# Designing a minibinder for an IS4/IS5 family transposase

The target is an IS4/IS5 family transposase from Lachnospiraceae.

Target sequence: MTFPETVKTTLWDIIDEMSLSISSFVNNPDKDFLRRRKLDFKKMMRLIISMESGSMNHELLKFFNYDFSAPTSSAFYQQRSKLSVSAFRHLLREFNLNYSRLYRESG

Starting binder: QKKMSIEELKEEAEENDEEFKNKFGEKLPPPYKNLKFQKLVFAQLESISEDDEEQEEEEEELIEEGLENLRLLLRWIDKQ

A model of the two together, with the target as the first chain:
Amino acid sequence: MTFPETVKTTLWDIIDEMSLSISSFVNNPDKDFLRRRKLDFKKMMRLIISMESGSMNHELLKFFNYDFSAPTSSAFYQQRSKLSVSAFRHLLREFNLNYSRLYRESG
Amino acid sequence: QKKMSIEELKEEAEENDEEFKNKFGEKLPPPYKNLKFQKLVFAQLESISEDDEEQEEEEEELIEEGLENLRLLLRWIDKQ
Repeated sequence: MTFPETVKTTLWDIIDEMSLSISSFVNNPDKDFLRRRKLDFKKMMRLIISMESGSMNHELLKFFNYDFSAPTSSAFYQQRSKLSVSAFRHLLREFNLNYSRLYRESG
Repeated sequence: QKKMSIEELKEEAEENDEEFKNKFGEKLPPPYKNLKFQKLVFAQLESISEDDEEQEEEEEELIEEGLENLRLLLRWIDKQ
């Protein structure tokens, strides 16, 4: 596995790990992200860090491979409001820590 | 305790890139540069008091810059 591939895998693994215990990362852990939706916690995090400058509807279509069943911008903003700032703080912290380790191991 | 603007954090990350080159004859590759910026952003985030409403806005700005830096790193990775 190349170094770029390993870095990307590490980032996705952090998000996967967060999705196993989302109570610290959502505003209302008794309600938020408990029901099955097209935009679950994992997809929300991946979309937010990978989206570009297109309209929200376009970015949603792109993320869902231009499937007609892609969620609307309204659905996105509803789910976005459930994420705590702590989710992004944690992601940034864990990524920085893991990157240092990966570099030492790639030598 | 020194607080730096986003532009100052970016300049410090680039200055460290030149320092590395001067010592080792190489520039830092883009993932290193992006990660150095992230470390500087996070170090400043650690100094923010959660009890101050104005500092909460500063935290959000730093987080948004950190997220944008991750997006740039992902674009670089996808081109490899």

All structures and binding effects here come from computation, not experiment.

## Round 1: R71Y and I77W

Binder R71 hydrogen-bonds to the backbone of target I48 and leans on I49, while binder I77 contacts target P4, V7 and K8. Would a variant with both replacements beat the starting design?

Result: Probably not; it is predicted to fall far short. No reliable bound structure emerges. Losing arginine's hydrogen bond or crowding in a tryptophan could be responsible.

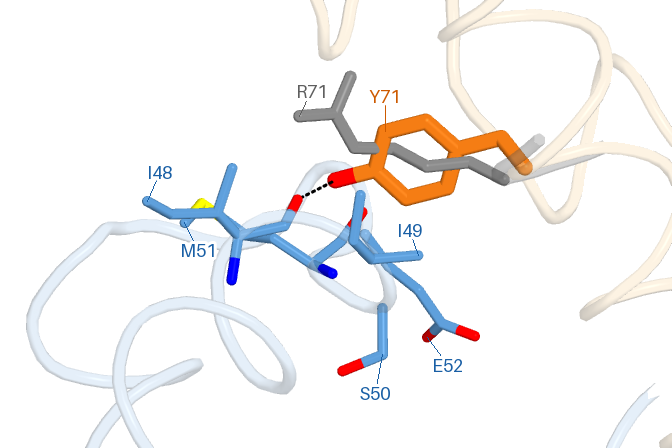
R71Y near target I48, I49 and E52, with the old side chain gray, the new one orange and target residues blue. Each close-up shows one of several predicted models, with close polar atoms joined by dashes; the text goes by what most predictions agree on, which may be fewer bonds.

## Round 2: L35F

Binder L35 rests on target F95 and Y99. How does phenylalanine alter the interaction?

Result: The predicted interaction is about the same, so the starting design remains the incumbent. The ring keeps target Y99 and trades F95 for S100, apparently an even exchange.

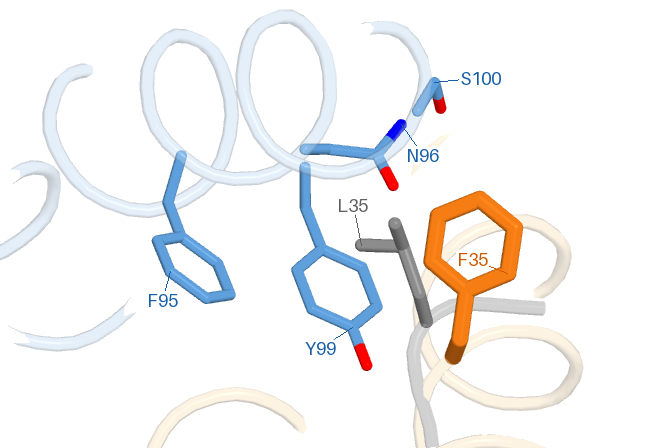
L35F beside target F95, Y99 and S100.

## Round 3: L74I and D78Q

Binder L74 touches target L11 and I49, and binder D78 forms a salt bridge with target K8. Do these replacements help or harm?

Result: Neither, really, by prediction, and they are not kept. I74 sits against target L11 and W12, while Q78 finds no lasting partner. The salt bridge may be dispensable, unless the isoleucine compensates for it.

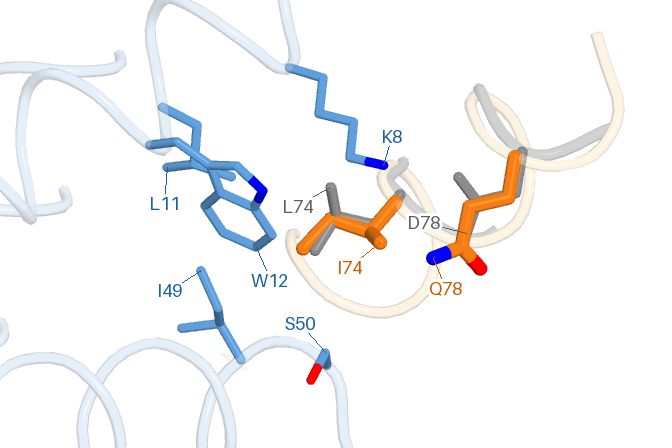
L74I and D78Q near target K8, L11, W12 and I49.

## Round 4: Q38L

Binder Q38 only grazes target L92 and N96. Is leucine better, worse or a tie?

Result: Better in the model, and this becomes the incumbent. L38 settles against target F95, and a nonpolar side chain probably suits that aromatic surface better than an amide. Binder K39 gains a backbone hydrogen bond with target N96, though binder E46 loses its salt bridge to target R93.

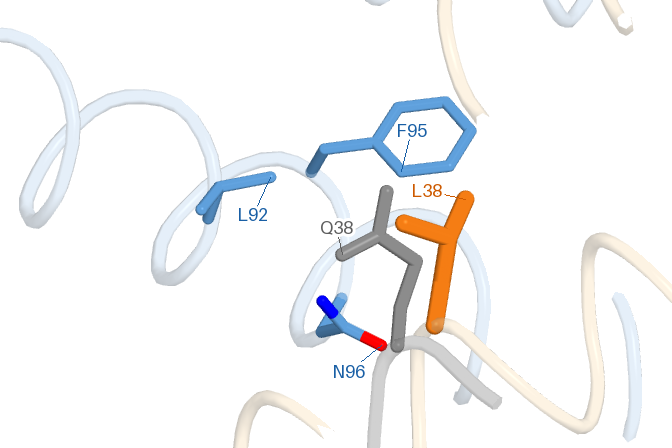
Q38L beside target L92, F95 and N96.

## Round 5: K39Q

Binder K39 has that backbone hydrogen bond with target N96. How does glutamine look for binding?

Result: Poor; predicted binding deteriorates, and lysine stays. Q39 keeps the same bond, so the contacts do not explain the decline.

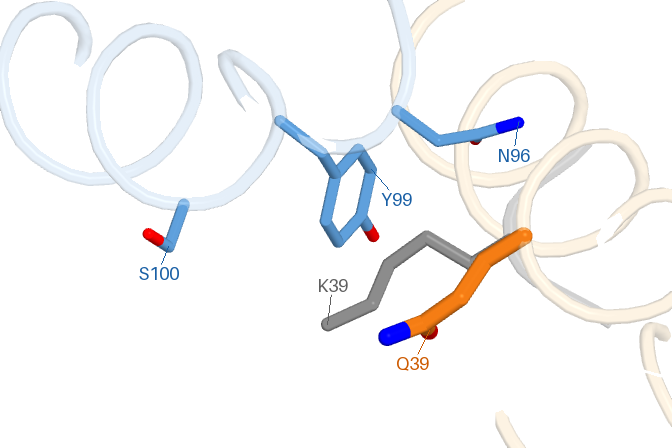
K39Q near target N96, Y99 and S100.

## Round 6: K39S

Binder K39 is still bonded to target N96. Would a serine variant outdo the incumbent?

Result: Probably not; it is expected to bind less well. S39 touches target Y99 instead, binder F20 and K23 reach target Y99 and Y103 respectively, and binder E46 regains its salt bridge. Lysine's length or charge may matter here, since glutamine also loses despite keeping the bond.

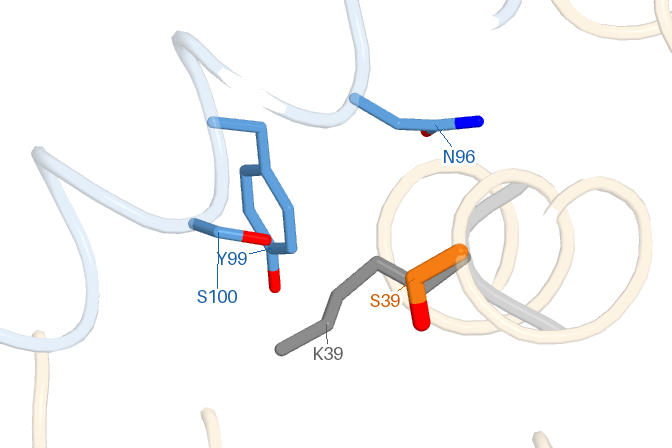
K39S near target N96, Y99 and S100.

## Round 7: F24G, K36E and I63L

Binder F24 brushes target Y103, binder K36 has no stable partner, and binder I63 lies on target F88. What do these replacements do to the interaction?

Result: The computed interaction is diminished, so all are dropped. L63 spreads over target V85, F88 and R89, but G24 and E36 hold nothing, and binder K39 loses its hydrogen bond. Glycine may destabilize the binder's second helix, though its effect is not isolated.

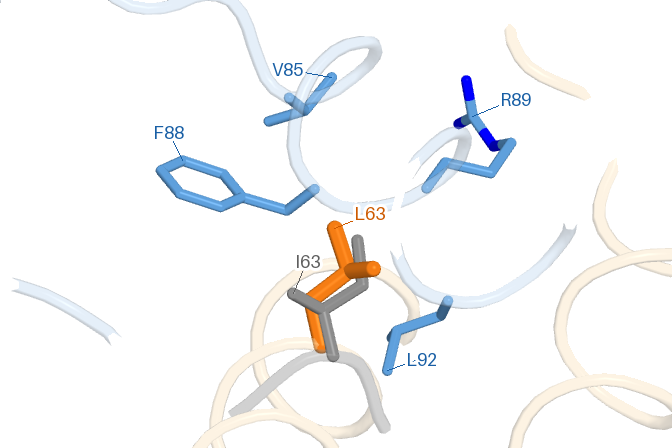
I63L among target V85, F88, R89 and L92.

## Round 8: R75Q and I77A

Binder R75 lies against target E52, and binder I77 against target P4 and V7. Plainly, does this pair help or harm?

Result: It helps, the model suggests, and both replacements join the incumbent. Q75 still meets target E52, while A77 touches target P4, V7 and K8. Binder L74 shifts from target L11 toward K8 and W12, and binder K23 bonds to the backbone of target S106. Alanine may let the helix sit closer, but either replacement could account for the gain.

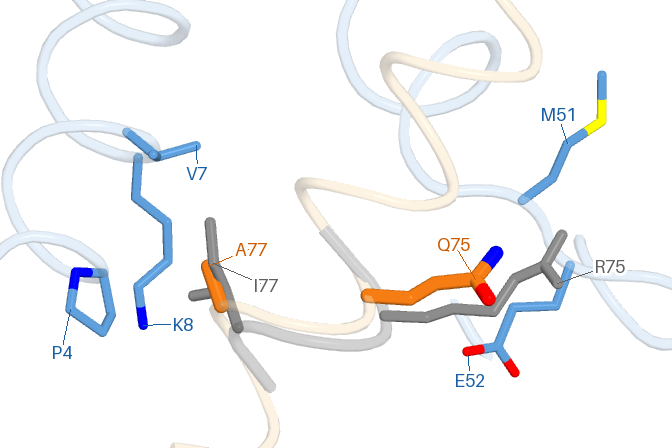
I77A and R75Q near target P4, V7, K8 and E52.

## Round 9: F20I, L70M and L74H

Binder F20 contacts target Y103. Binder L70 touches target L11, L91 and F95, and binder L74 meets target K8, W12, I49 and S50. Better, worse or a tie?

Result: Worse, as predicted, and the incumbent stands. I20 keeps target Y103, M70 trades target L11 for I49 and L92, and H74 adds target L11. Binder K23 loses its hydrogen bond. Polar histidine may suit this greasy patch poorly, although the other replacements could contribute.

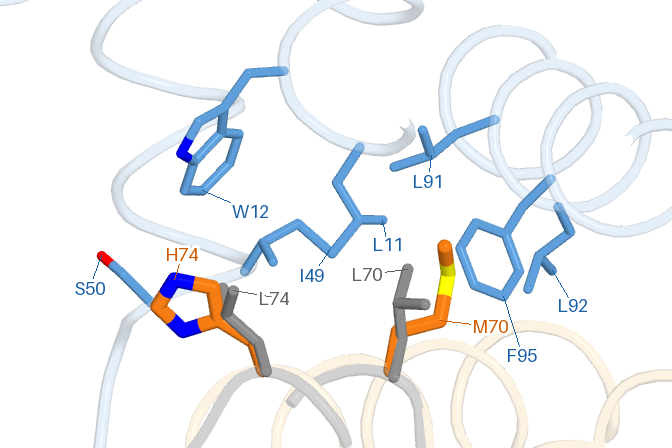
L74H and L70M against target L11, W12, I49, L91 and F95.

## Round 10: L28K and K39Q

Binder L28, in a loop, skims target Y103, and binder K39 now rests on target Y99. How does this pair look?

Result: Unfavorable; modelled binding declines, and neither is kept. K28 has no steady partner, Q39 only brushes target N96 and S100, and binder K23 again loses its bond. Thinner contact along this target helix is a plausible cause.

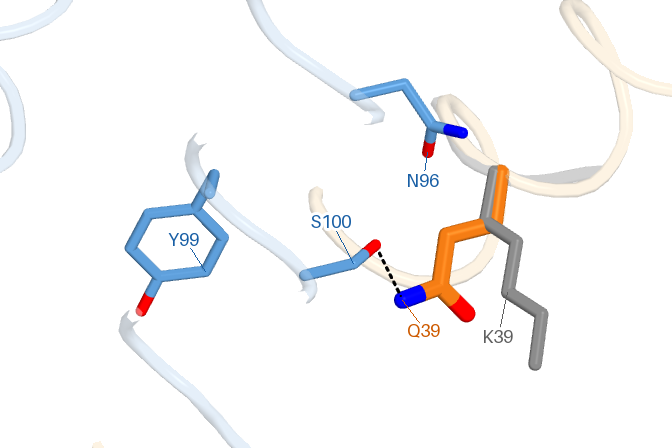
K39Q near target N96, Y99 and S100.

## Round 11: K39Q, G66A and L70F

Binder K39 rests on target Y99, binder G66 hardly reaches target L92, and binder L70 touches target L11, L91 and F95. Would this variant beat the incumbent?

Result: Most likely, yes, by prediction, and all three carry forward. Q39 retains target Y99, A66 meets target L92, and F70 adds target I49 and L92 to leucine's partners. Binder L38 and F42 also close onto target L92. The ring probably fills a hydrophobic pocket while alanine steadies the helix. Given its earlier losses, K39Q may be a passenger.

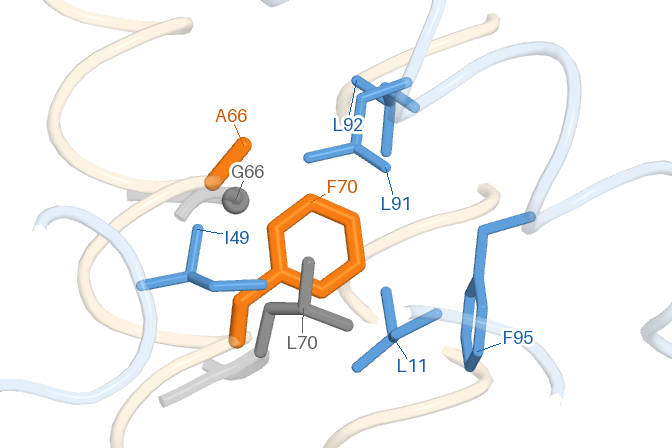
L70F and G66A against target L11, I49, L91, L92 and F95.

## Round 12: I63V, L73V and A77S

Binder I63 contacts target F88 and R89, binder L73 contacts target V7 and F95, and binder A77 contacts target P4 and K8. How is the interaction altered?

Result: It is greatly diminished in the model, and the set is discarded. V63 keeps only target F88, V73 scarcely reaches target V7, and S77 hydrogen-bonds to the backbone of target P4. Binder P31 and Y32 lose target F3 and S106 respectively. The valines, shorter and less suited to helices, may loosen the packing.

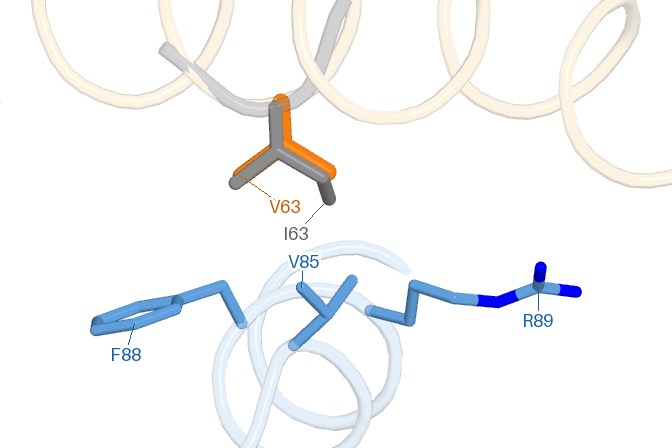
I63V beside target V85, F88 and R89.

## Round 13: F20M

Binder F20 lies against target Y103. Does methionine help or harm?

Result: It harms predicted binding, so phenylalanine stays. M20 still touches target Y103, so no lost contact explains this. A rigid ring may fit the tyrosine, or support the binder's fold, better than a flexible chain.

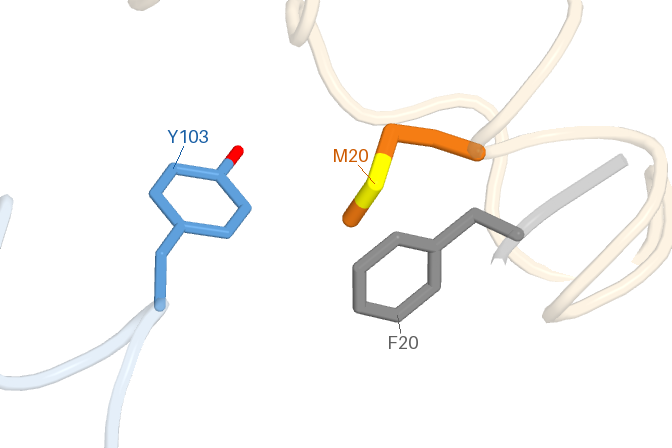
F20M next to target Y103.

## Round 14: P31E and F70Y

Binder P31 touches target F3, and binder F70 nestles among target L11, I49, L91, L92 and F95. Where does this variant land: better, worse or tied?

Result: Far worse, by computation, and it is set aside. Both new residues keep the old partners, while binder Y32 loses its hydrogen bond to target S106. Burying tyrosine's hydroxyl among nonpolar residues is a likely cost, though losing proline's rigidity could matter too.

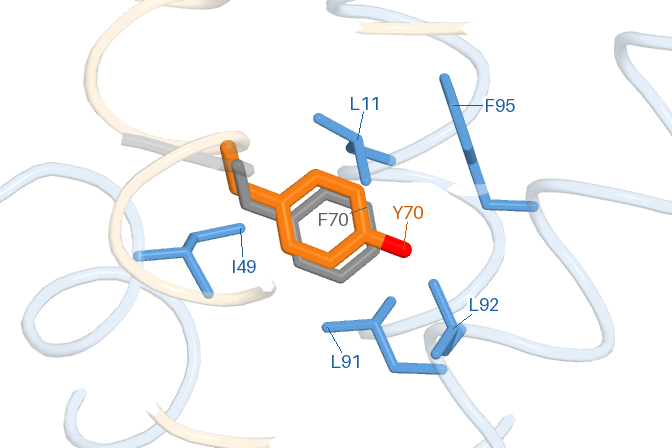
F70Y among target L11, I49, L91, L92 and F95.

## Round 15: F42Q

Binder F42 leans on target L92 and R93. How does glutamine look here?

Result: Promising; predicted binding improves, giving a new incumbent. Q42 keeps both partners and hydrogen-bonds to target N96, while binder Q39 bonds to the backbone of target Y99. Binder F20 slips off target Y103. This partly polar edge seems to prefer an amide, which can both pack and hydrogen-bond.

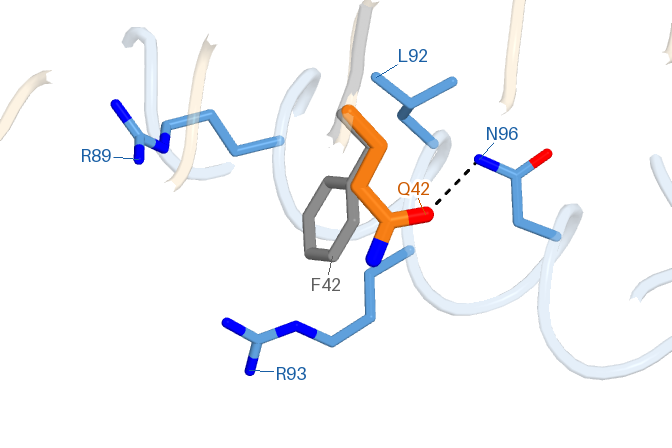
F42Q near target L92, R93 and N96.

## Round 16: L35M and E46D

Binder L35 rests on target F95, and binder E46 forms a salt bridge with target R93. Would these replacements outperform the incumbent?

Result: Probably not; the variant is predicted to trail far behind. The binder shifts position, neither new residue holds the target, and binder Q39 loses its hydrogen bond. Aspartate keeps the charge but may be too short to reach the arginine.

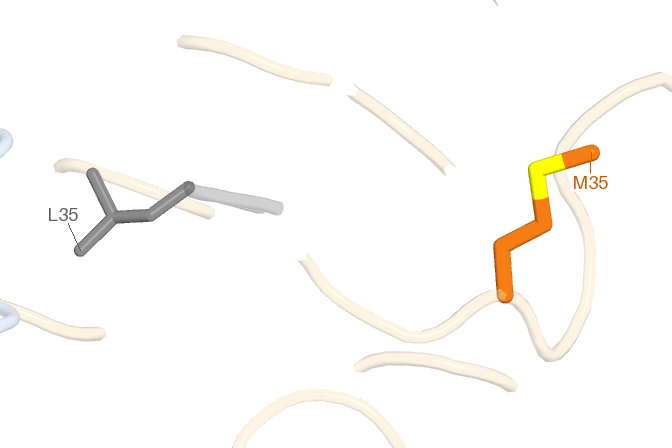
L35M, with the old binder laid onto the new pose and no target residue close enough to draw.

## Round 17: L28K, L35M and W76Y

Binder L28 has no stable partner, binder L35 touches target F95, and binder W76 covers target F3 and P4. What happens to the interaction?

Result: It is diminished in the prediction, and the incumbent holds. K28 remains unengaged, and M35 reaches target F3, F95, Y99, L102 and Y103. However, Y76 loses target P4 and binder Q39 loses its hydrogen bond. The smaller ring may be costly, but both other replacements also appear in earlier losing variants.

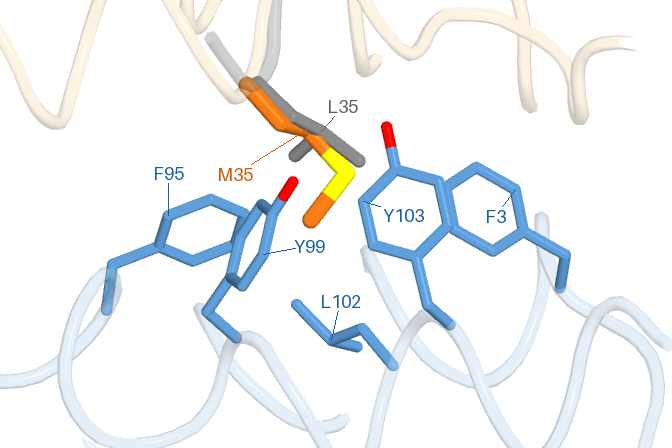
L35M among target F3, F95, Y99, L102 and Y103.

## Round 18: E14K

Binder E14, in the first helix, makes no lasting contact with the target. Does reversing its charge help or harm?

Result: It harms binding in the model and is not kept. Binder P31 loses target F3, and binder Q39 loses its bond to target Y99. K14 has no steady partner either, so the effect is presumably indirect, perhaps through the binder's fold or overall charge.

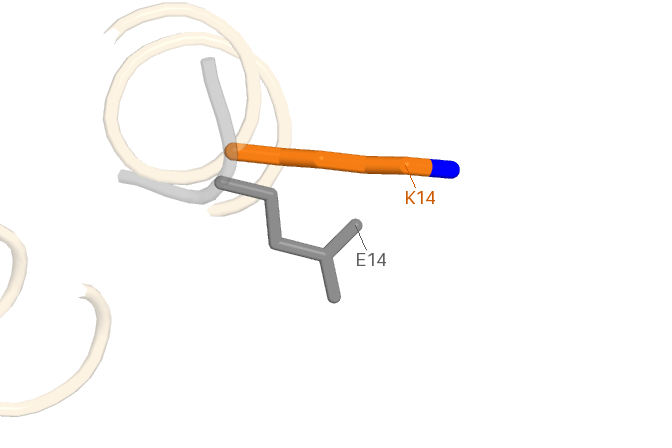
E14K, with no target residue close enough to draw.

## What this target wants from a binder

The best design, from round 15, carries Q38L, K39Q, F42Q, G66A, L70F, R75Q and I77A. It is predicted to bind far better than the start, with a confidently modelled interface.

Final binder: QKKMSIEELKEEAEENDEEFKNKFGEKLPPPYKNLKFLQLVQAQLESISEDDEEQEEEEEELIEEALENFRLLLQWADKQ

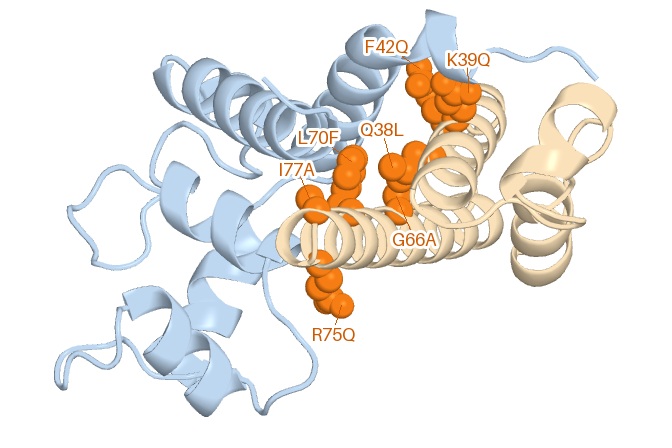
The final complex, with the target pale blue, the binder pale orange and side chains that differ from the start as orange spheres.

The predictions favor a hydrophobic center built from the binder's third and fourth helices. Binder F70 occupies the pocket of target L11, I49, L91, L92 and F95, flanked by binder L38, A66, L73 and L74. Binder I63 and L67 cover target F88, while binder W76 and a small A77 meet target P4. Of these, only leucine at 38 is shown to improve predicted binding on its own.

At the rim, the models favor polar side chains with enough reach. Binder Q42 bonds to target N96, and binder R71 to the backbone of target I48. Binder E46, E59, E64 and D78 pair with target R93, R89, R80 and K8 respectively, though the last pairing may be optional.

The predictions disfavor methionine at binder position 20, lysine at 14 and serine at 39. More tentatively, because these come in combinations, they argue against polar groups at 70 and 74, shorter side chains at 46, 63, 73 and 76, and bulky rings at 71 and 77. Extra contacts alone do not ensure better predicted binding: the chemistry of each side chain has to suit the surface it meets.